# Fitting an antibody to a VOC family protein

A surface that mixes carboxylates, small hydrophobic side chains and exposed backbone poses a chemical problem: a binder must cover the nonpolar parts without depriving the polar ones of partners. This site, on a VOC family protein from Mesorhizobium, offered that mixture to an antibody Fv. All structures here were modelled, so every binding effect should be read as a prediction rather than a measurement.

Target sequence: MNDRPAFAVAFNHVGIGVADIDAAIAWYCDILGMRLISGPVEVSNDRQAQNVLGSRFGKMRQAHLSSINGIGIEFFQSIEPPFERRDDAVEFWKSGVFHICVTHPDVEELADRIVASGGALLSAVWDERGGDPNYKMCYCRDPFGTVIEIYSHSYELLQGHR

Starting Fv: VH: EVQLQQSGAELVKPGASVKLSCKASGYDFTLGAMHWVKQRPGQGLEWIGLIVPRRGITYYNEKFKTRATLTVDKSSSTAYMQLSSLTSEDSAVYYCARFSYEPDVGYNFVWGTGTTVTVSS VL: QIVLTQSPALMAASPGEKVTITCSVSSSERKVILHWYQQKSETSPKPWIYGTSTLASGVPIRFSGSGSGTSYSLTISSLEAEDAATYYCQQLTYYSLTFGGGTKLEIK

Co-folded model of the target and the binder:
């Protein structure tokens, strides 16, 4: 009857590989309103980093950003080995994380800002609750290839209805 | 696939206005921004501005802000650029362009066919 | 405003030579995503290199791109006659778009 863990986890952050960490930091701060916490710093020839990132790791630049509710994004720019972009297509049938989601009270305004700043829309802005205009969502892509979903409300409010 | 078909050549007098069109096909016109770019003969590329068709939000290069007006007609998937108070400096080819990132191909930047504007007294 | 400065403005090279064209970004205030175009006479610009180093579809592998921060380059490992064209760098961020002044590449 009590097979559950004593303490549940809370989501903390996501790591994202990018070709140009300085451009990514600037865009996420200016467009998404994130705040740079630390970095970018160069990390090289570190055994602990090799244990996490694999034996090919030689050198990278790393930075840490925070959203307004304390959930982080960790940017990685691989230098050694050279950065390689994954397939430019969304391939949802392949394993792994394929998008992140942010909450913003004006989904349409943020979607337009993403488009105007070098990103793109992947979907229209739609009403998640069948015509209730207060509950909106949209899929976008940032200028670096990351799929960003925008929700008008918390995950539970948008997806917990039925 | 994605195609941007522009209106034909224009011959106009100094001081007049011109309105150029750019008809988009092969994608959902409301999902990306449309840019306009000027190129004078033998010269480089100069950005005029962009419009986000979904709500008509515009951003302009400061050099063109007082003379250029970008609009769209979503029902015909057509973008327009109107340029007023024409001078000989405005004699150029004008391009519309879509700078986008597609799910299946990644970056996909497409330029229109171009419209030549000649300002002649 | 971000200014892209290309160097050289004009160059000539012989078939088989290695060619390097540079694009400098005027300010470290804002970082950019840099793209490259090839343009031949009487035609619209063609996307050539996306996002610093990703070749557009159909671009020969003798082309490569590199750079970061304020300094970017386009390299042709072995020049061919068909590569004669004007090359432009482009940035596309922050509600604005700018182009470099162009590099005209001629065959000797």
């Amino acid at each position: 009857m009590n097979d559950r863990p004593a303490f549940a986890v809370a989501f903390n952050h996501v790591g994202i590989g990018v070709a140009d960490i300085d451009a990514a930091i600037a865009w996420y701060c200016d467009i998404l309103g994130m705040r740079l916490i630390s970095g970018p710093v160069e990390v090289s020839n570190d055994r602990q980093a090799q244990n996490v990132l694999g034996s090919r790791f030689g050198k990278m630049r790393q930075a840490h950003l925070s959203s307004i509710n304390g959930i982080g994004i960790e940017f990685f720019q691989s230098i050694e080995p050279p950065f390689e972009r994954r397939d430019d297509a969304v391939e949802f049938w392949k394993s792994g994380v394929f998008h992140i989601c942010v909450t913003h009270p004006d989904v349409e305004e943020l979607a337009d800002r993403i488009v105007a700043s070098g990103g793109a829309l992947l979907s229209a802005v739609w009403d998640e609750r069948g015509g209730d205009p207060n509950y909106k969502m949209c899929y976008c892509r940032d200028p670096f290839g990351t799929v960003i979903e925008i929700y008008s409300h918390s995950y539970e409010l948008l997806q917990g209805h039925r | 696939e994605v195609q941007l078909q522009q209106s034909g050549a224009e011959l106009v007098k100094p001081g007049a206005s011109v309105k150029l069109s750019c008809k988009a096909s092969g994608y959902d016109f409301t999902l990306g921004a449309m840019h306009w770019v000027k190129q004078r003969p033998g010269q480089g590329l100069e950005w005029i501005g962009l419009i986000v068709p979904r709500r008509g939000i515009t951003y302009y290069n400061e050099k063109f802000k007082t003379r250029a007006t970008l609009t769209v007609d979503k029902s015909s998937s057509t973008a327009y650029m109107q340029l007023s108070s024409l001078t000989s400096e405005d004699s150029a080819v004008y391009y519309c362009a879509r700078f986008s990132y597609e799910p299946d191909v990644g970056y996909n930047f497409v330029w229109g066919t171009g419209t030549t504007v000649t300002v002649s007294s | 405003q971000i200014v892209l400065t290309q160097s050289p403005a004009l160059m000539a090279a012989s078939p088989g030579e290695k060619v390097t064209i540079t694009c400098s970004v005027s300010s470290s205030e804002r970082k950019v995503i840099l793209h490259w175009y090839q343009q031949k006479s009487e035609t619209s610009p063609k996307p050539w290199i996306y996002g610093t180093s990703t070749l557009a579809s159909g671009v020969p592998i003798r082309f490569s791109g590199s750079g970061s921060g304020t300094s970017y380059s386009l390299t042709i490992s072995s020049l061919e006659a068909e590569d004669a064209a004007t090359y432009y760098c482009q940035q596309l961020t922050y509600y604005s778009l700018t182009f470099g002044g162009g590099t005209k590449l001629e065959i000797k």

Antibody residues are marked HC (heavy chain) or LC (light chain) and numbered sequentially along each chain; unmarked residues belong to the target. Each trial modified the best design so far, the incumbent, and was compared with it.

## The helix around Ala116

The first trial was LC Tyr95Trp. The tyrosine, in CDR-L3, lay against Ile31, Arg113, Ala116 and Ser117, and its backbone hydrogen-bonded to that of Ala116. The substitution was predicted to leave binding essentially unchanged, so the incumbent stayed. Tryptophan kept most of the packing but lost Ser117 and the hydrogen bond, while HC Tyr107 gained a bond to the Phe144 backbone. A larger ring apparently fitted without adding anything.

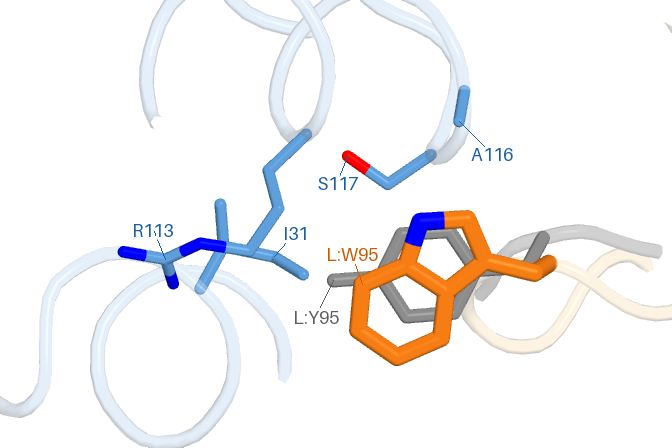
LC Tyr95Trp beside Ile31, Arg113, Ala116 and Ser117, with the old side chain gray, the new one orange and target residues blue. Each close-up shows one of several predicted models, with close polar atoms joined by dashes; only those that persist from model to model count as bonds in the text.

Next came HC Val52Phe + LC Arg30Lys. The CDR-H2 valine sat on Asp112, Val115 and Ala116, and the CDR-L1 arginine formed a salt bridge with Asp30. Predicted binding deteriorated sharply. The antibody could not be placed reliably. Phenylalanine may have crowded the helix, although the lysine could have shared responsibility.

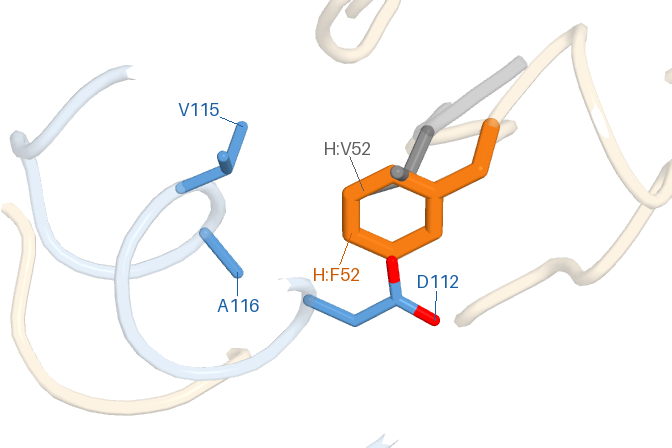
HC Val52Phe with Asp112, Val115 and Ala116.

In HC Glu102Asp + LC Leu92Gln, the glutamate had only grazed Arg141, and the leucine had rested on Gly118. The resulting complex was predicted to be tighter, and this design became the incumbent. The aspartate made no lasting contact, but the glutamine met Ser117 and hydrogen-bonded to the Ala116 backbone; HC Ile57 also reached Asp112. An amide plausibly suited exposed backbone better than leucine did, though neither substitution was tested alone.

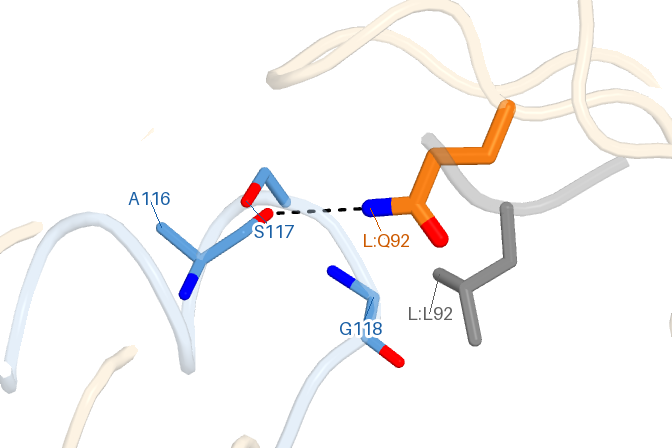
LC Leu92Gln with Ala116, Ser117 and Gly118.

## The heavy-chain loops and their neighbours

HC Arg55Tyr + HC Tyr101Ser replaced an arginine paired with Glu108 and Asp112 and a CDR-H3 tyrosine touching Asp88, Leu122 and Arg141. The model expected binding to fall steeply. No dependable arrangement emerged, perhaps because charge pairing and a broad ring were removed together.

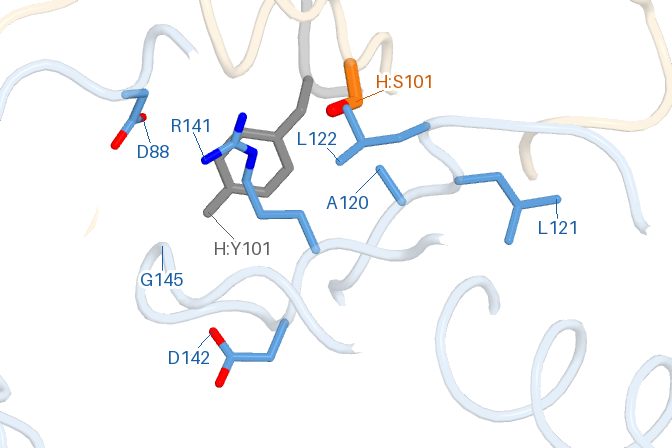
HC Tyr101Ser amid Asp88, Leu122, Arg141 and neighbouring residues.

The following trial was HC Leu31Ile + LC Lys31Gln. The CDR-H1 leucine touched Leu121 and Ser123 and shared a backbone hydrogen bond with Leu121; the lysine merely brushed Ala23 and Ala26. Given these substitutions, the antibody was expected to bind far worse. Isoleucine retained only the Leu121 packing, and glutamine skimmed Asp20. HC Arg54 lost its bond to the Glu108 backbone, although HC Arg55 gained a salt bridge with Asp106. Branching close to the main chain may have disturbed the backbone pairing.

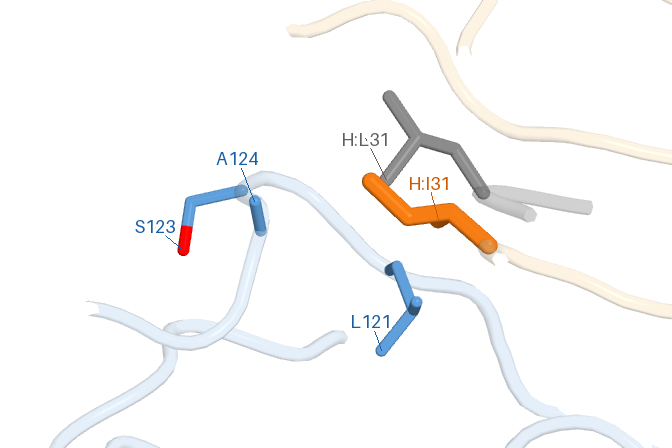
HC Leu31Ile near Leu121, Ser123 and Ala124, with the old binder laid onto the new pose.

HC Tyr107Phe + LC Tyr95Leu changed two tyrosines. The first touched Arg85 and Asp88 and hydrogen-bonded to the Pro143 backbone, while the second covered Arg113, Ala116 and Ser117. This variant was predicted to bind less tightly. Phenylalanine, lacking the hydroxyl, kept only Asp88, and leucine scarcely reached Ala116. HC Tyr101 picked up Ala120, but contacts elsewhere with Ala116, Asp112 and Asp30 disappeared. Either the missing hydroxyl or the missing ring could have loosened the fit.

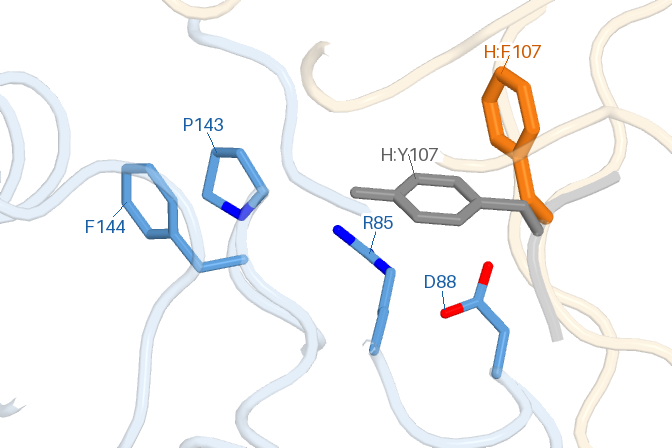
HC Tyr107Phe with Arg85, Asp88, Pro143 and Phe144.

HC Arg54Phe replaced an arginine that formed salt bridges with Glu108 and Asp112 and hydrogen-bonded to the Glu108 backbone. The substitution weakened predicted binding. Phenylalanine lay against Glu108 and Val125, and HC Tyr101 gained a bond to the Val90 backbone. Neither appeared to repay the loss of a cation beside the acids.

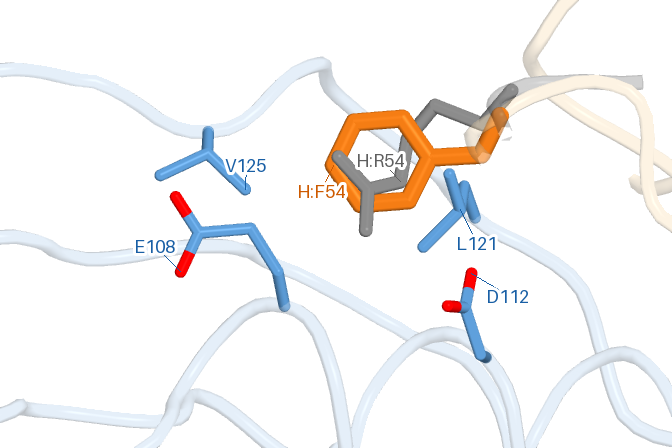
HC Arg54Phe with Glu108, Asp112, Leu121 and Val125.

HC Val52Tyr + LC Tyr95Leu altered the valine on Asp112, Val115 and Ala116 and the tyrosine on Arg113, Ala116 and Ser117. In the model, binding deteriorated severely, with no trustworthy placement. The same leucine had appeared in a milder decline, which cast suspicion on the bulky ring at HC 52.

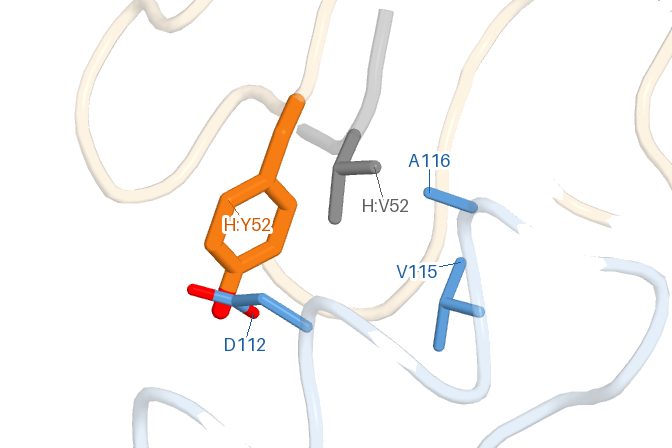
HC Val52Tyr laid onto the earlier design's pose, with Asp112, Val115 and Ala116.

HC Leu31Ser + LC Ile33Arg revisited the leucine touching Leu121 and Ser123 and replaced a CDR-L1 isoleucine resting on Pro143. This complex was computed to be tighter than the incumbent's, and both substitutions were carried forward. Serine preserved the packing and backbone bond with Leu121, while arginine stretched across Ala23, Pro143 and Phe144. HC Pro103 lost its Val90 contacts. Alongside the isoleucine result, this suggested that backbone pairing mattered more than bulk at HC 31, though credit could not be divided.

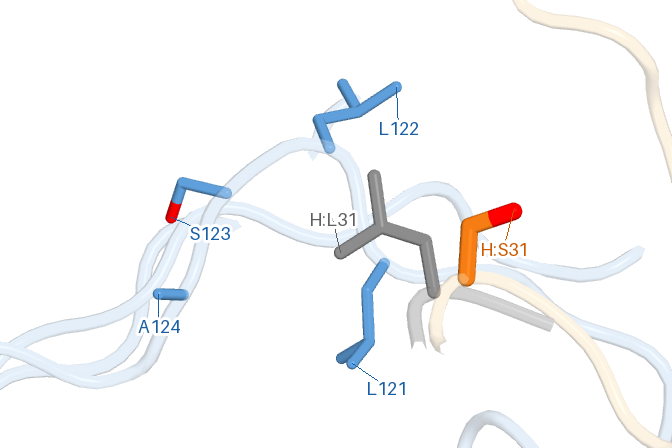
HC Leu31Ser with Leu121, Leu122, Ser123 and Ala124.

## The patch facing CDR-L1

HC Phe99Thr + LC Arg33Asp exchanged a phenylalanine just reaching Gly118 and the arginine spanning Ala23, Pro143 and Phe144. The model expected binding to hold, and the incumbent was retained. Threonine made no persistent contact, aspartate only brushed Pro143, and CDR-H3 lost packing on Gly145 and Leu122. These losses did not explain the even result, but they suggested that the arginine was dispensable.

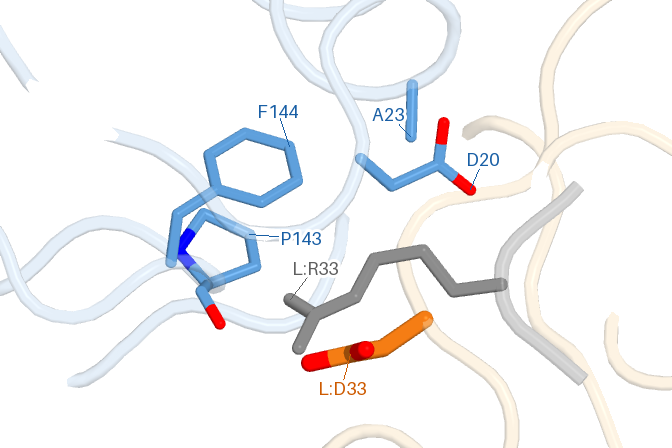
LC Arg33Asp with Asp20, Ala23, Pro143 and Phe144.

LC Arg30Phe replaced the arginine paired with Asp30. With this substitution, the antibody was predicted to bind worse. Phenylalanine found no stable contact, so the salt bridge was apparently surrendered for nothing.

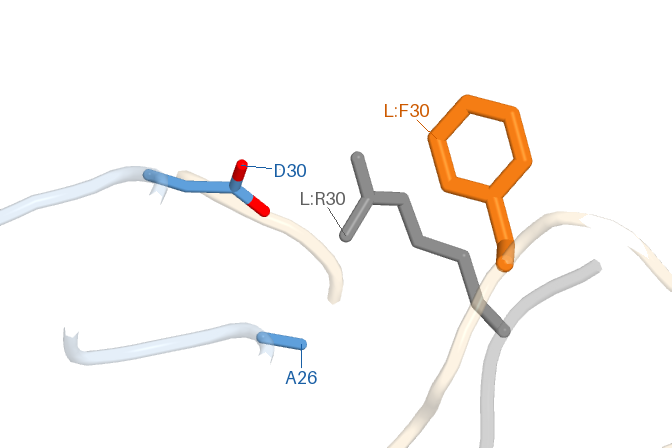
LC Arg30Phe with Ala26 and Asp30.

## CDR-H2 and the acidic helix

HC Val52Met + HC Gly106Leu changed the valine on Asp112, Val115 and Ala116 and a glycine at the fringe of Arg85. The variant was predicted to bind far less tightly. Methionine kept the valine's partners, and leucine settled on nothing. However, HC Ser31 lost its backbone bond with Leu121, and HC Arg54 lost its hydrogen bond and salt bridge with Glu108. Added bulk at either position may have displaced the loops.

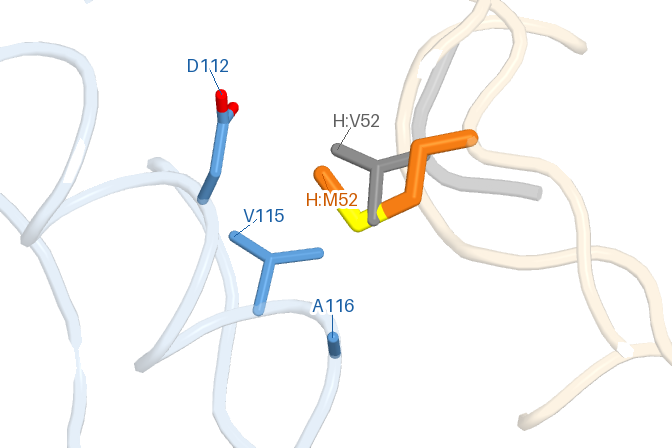
HC Val52Met with Asp112, Val115 and Ala116.

HC Val52Asn + HC Tyr107Leu replaced that same valine and a tyrosine that by then only grazed Pro143. The pair greatly weakened predicted binding and left the pose uncertain. Asparagine is fairly small, so crowding alone seemed insufficient; the spot may also have favored a nonpolar side chain.

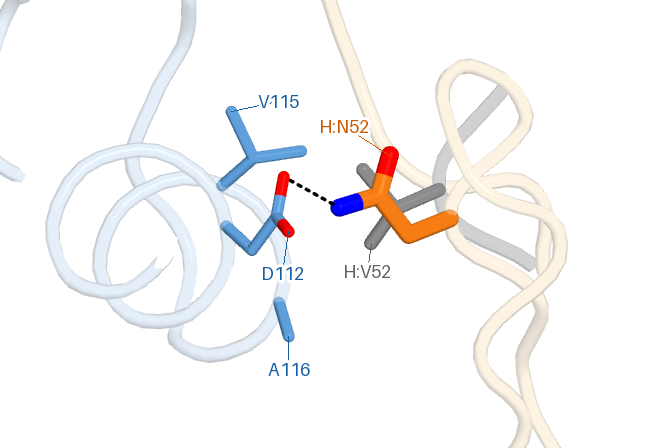
HC Val52Asn with Asp112, Val115 and Ala116.

HC Leu50Tyr + HC Arg55Gly altered a leucine on Ala116 and the arginine bridging Glu108 and Asp112. Computed binding deteriorated drastically, and no convincing complex formed. Lost charge pairing, crowding near Ala116 or both could have been responsible.

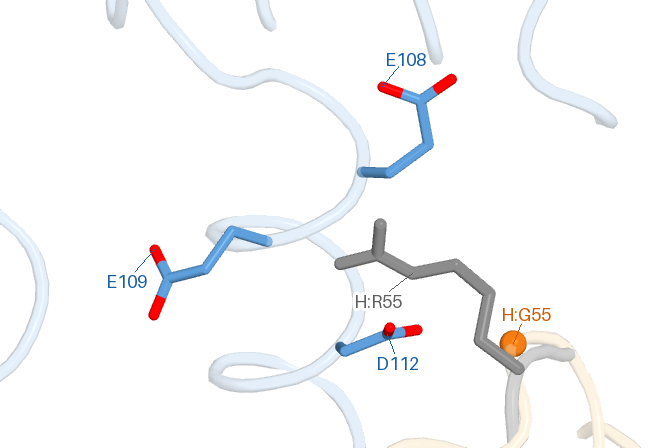
HC Arg55Gly with Glu108, Glu109 and Asp112.

## CDR-H3 and the surface around Arg141

HC Tyr101His changed a ring lying on Arg141, Pro143, Phe144 and Gly145. The modelled complex was about as tight as before, and the incumbent stood. Histidine kept all but Gly145 and hydrogen-bonded to the Pro143 backbone, suggesting that a smaller polar ring could do the same job.

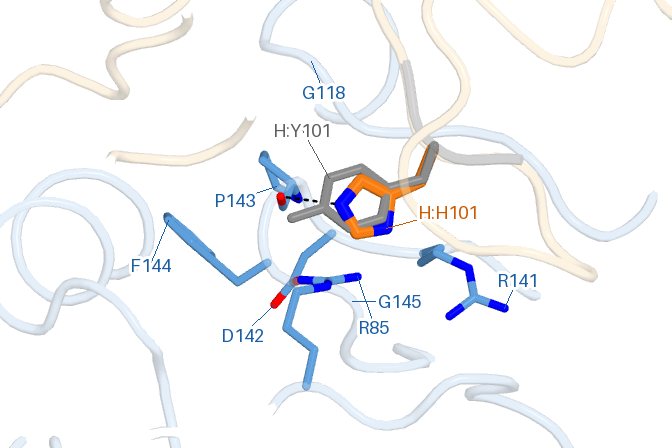
HC Tyr101His among Arg141, Pro143, Phe144, Gly145 and nearby residues.

HC Pro103Asp replaced a proline resting on Leu122. The model expected binding to rise, and this variant became the incumbent. Aspartate lay against Asp88 and Ala89 and formed a salt bridge with Arg141. The new charge pair was the likeliest reason, although removing proline may also have freed the loop.

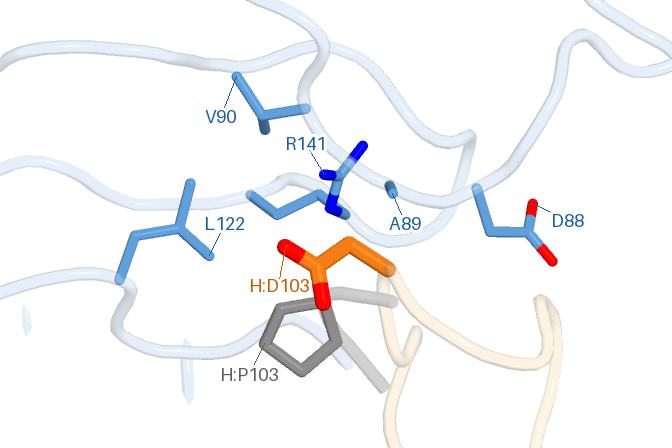
HC Pro103Asp with Asp88, Ala89, Val90, Leu122 and Arg141.

## The whole interface

The best design carried HC Leu31Ser + HC Glu102Asp + HC Pro103Asp + LC Ile33Arg + LC Leu92Gln. It was predicted to bind far better than the starting Fv, with a confidently modelled interface.

Final Fv: VH: EVQLQQSGAELVKPGASVKLSCKASGYDFTSGAMHWVKQRPGQGLEWIGLIVPRRGITYYNEKFKTRATLTVDKSSSTAYMQLSSLTSEDSAVYYCARFSYDDDVGYNFVWGTGTTVTVSS VL: QIVLTQSPALMAASPGEKVTITCSVSSSERKVRLHWYQQKSETSPKPWIYGTSTLASGVPIRFSGSGSGTSYSLTISSLEAEDAATYYCQQQTYYSLTFGGGTKLEIK

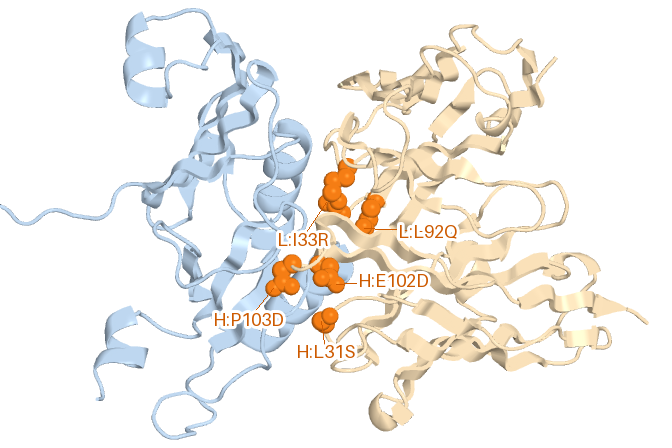
The final complex, with the target pale blue, the binder pale orange and side chains that differ from the start as orange spheres.

The predictions favored matching the target's charges: arginine at HC 54 for Glu108 and Asp112, arginine at LC 30 for Asp30, and aspartate at HC 103 for Arg141. Single substitutions supported each of these. Arginine at HC 55 also looked worth keeping, on evidence from pairs alone.

Against Val115 and Ala116, the models favored compact, nonpolar valine at HC 52, although every alternative came with another substitution. They also favored an aromatic at LC 95, a ring at HC 101 and an HC 31 residue that preserved backbone pairing with Leu121. The changes to avoid were trading salt-bridging arginines for aromatics and, less certainly, adding bulk or polarity at HC 52.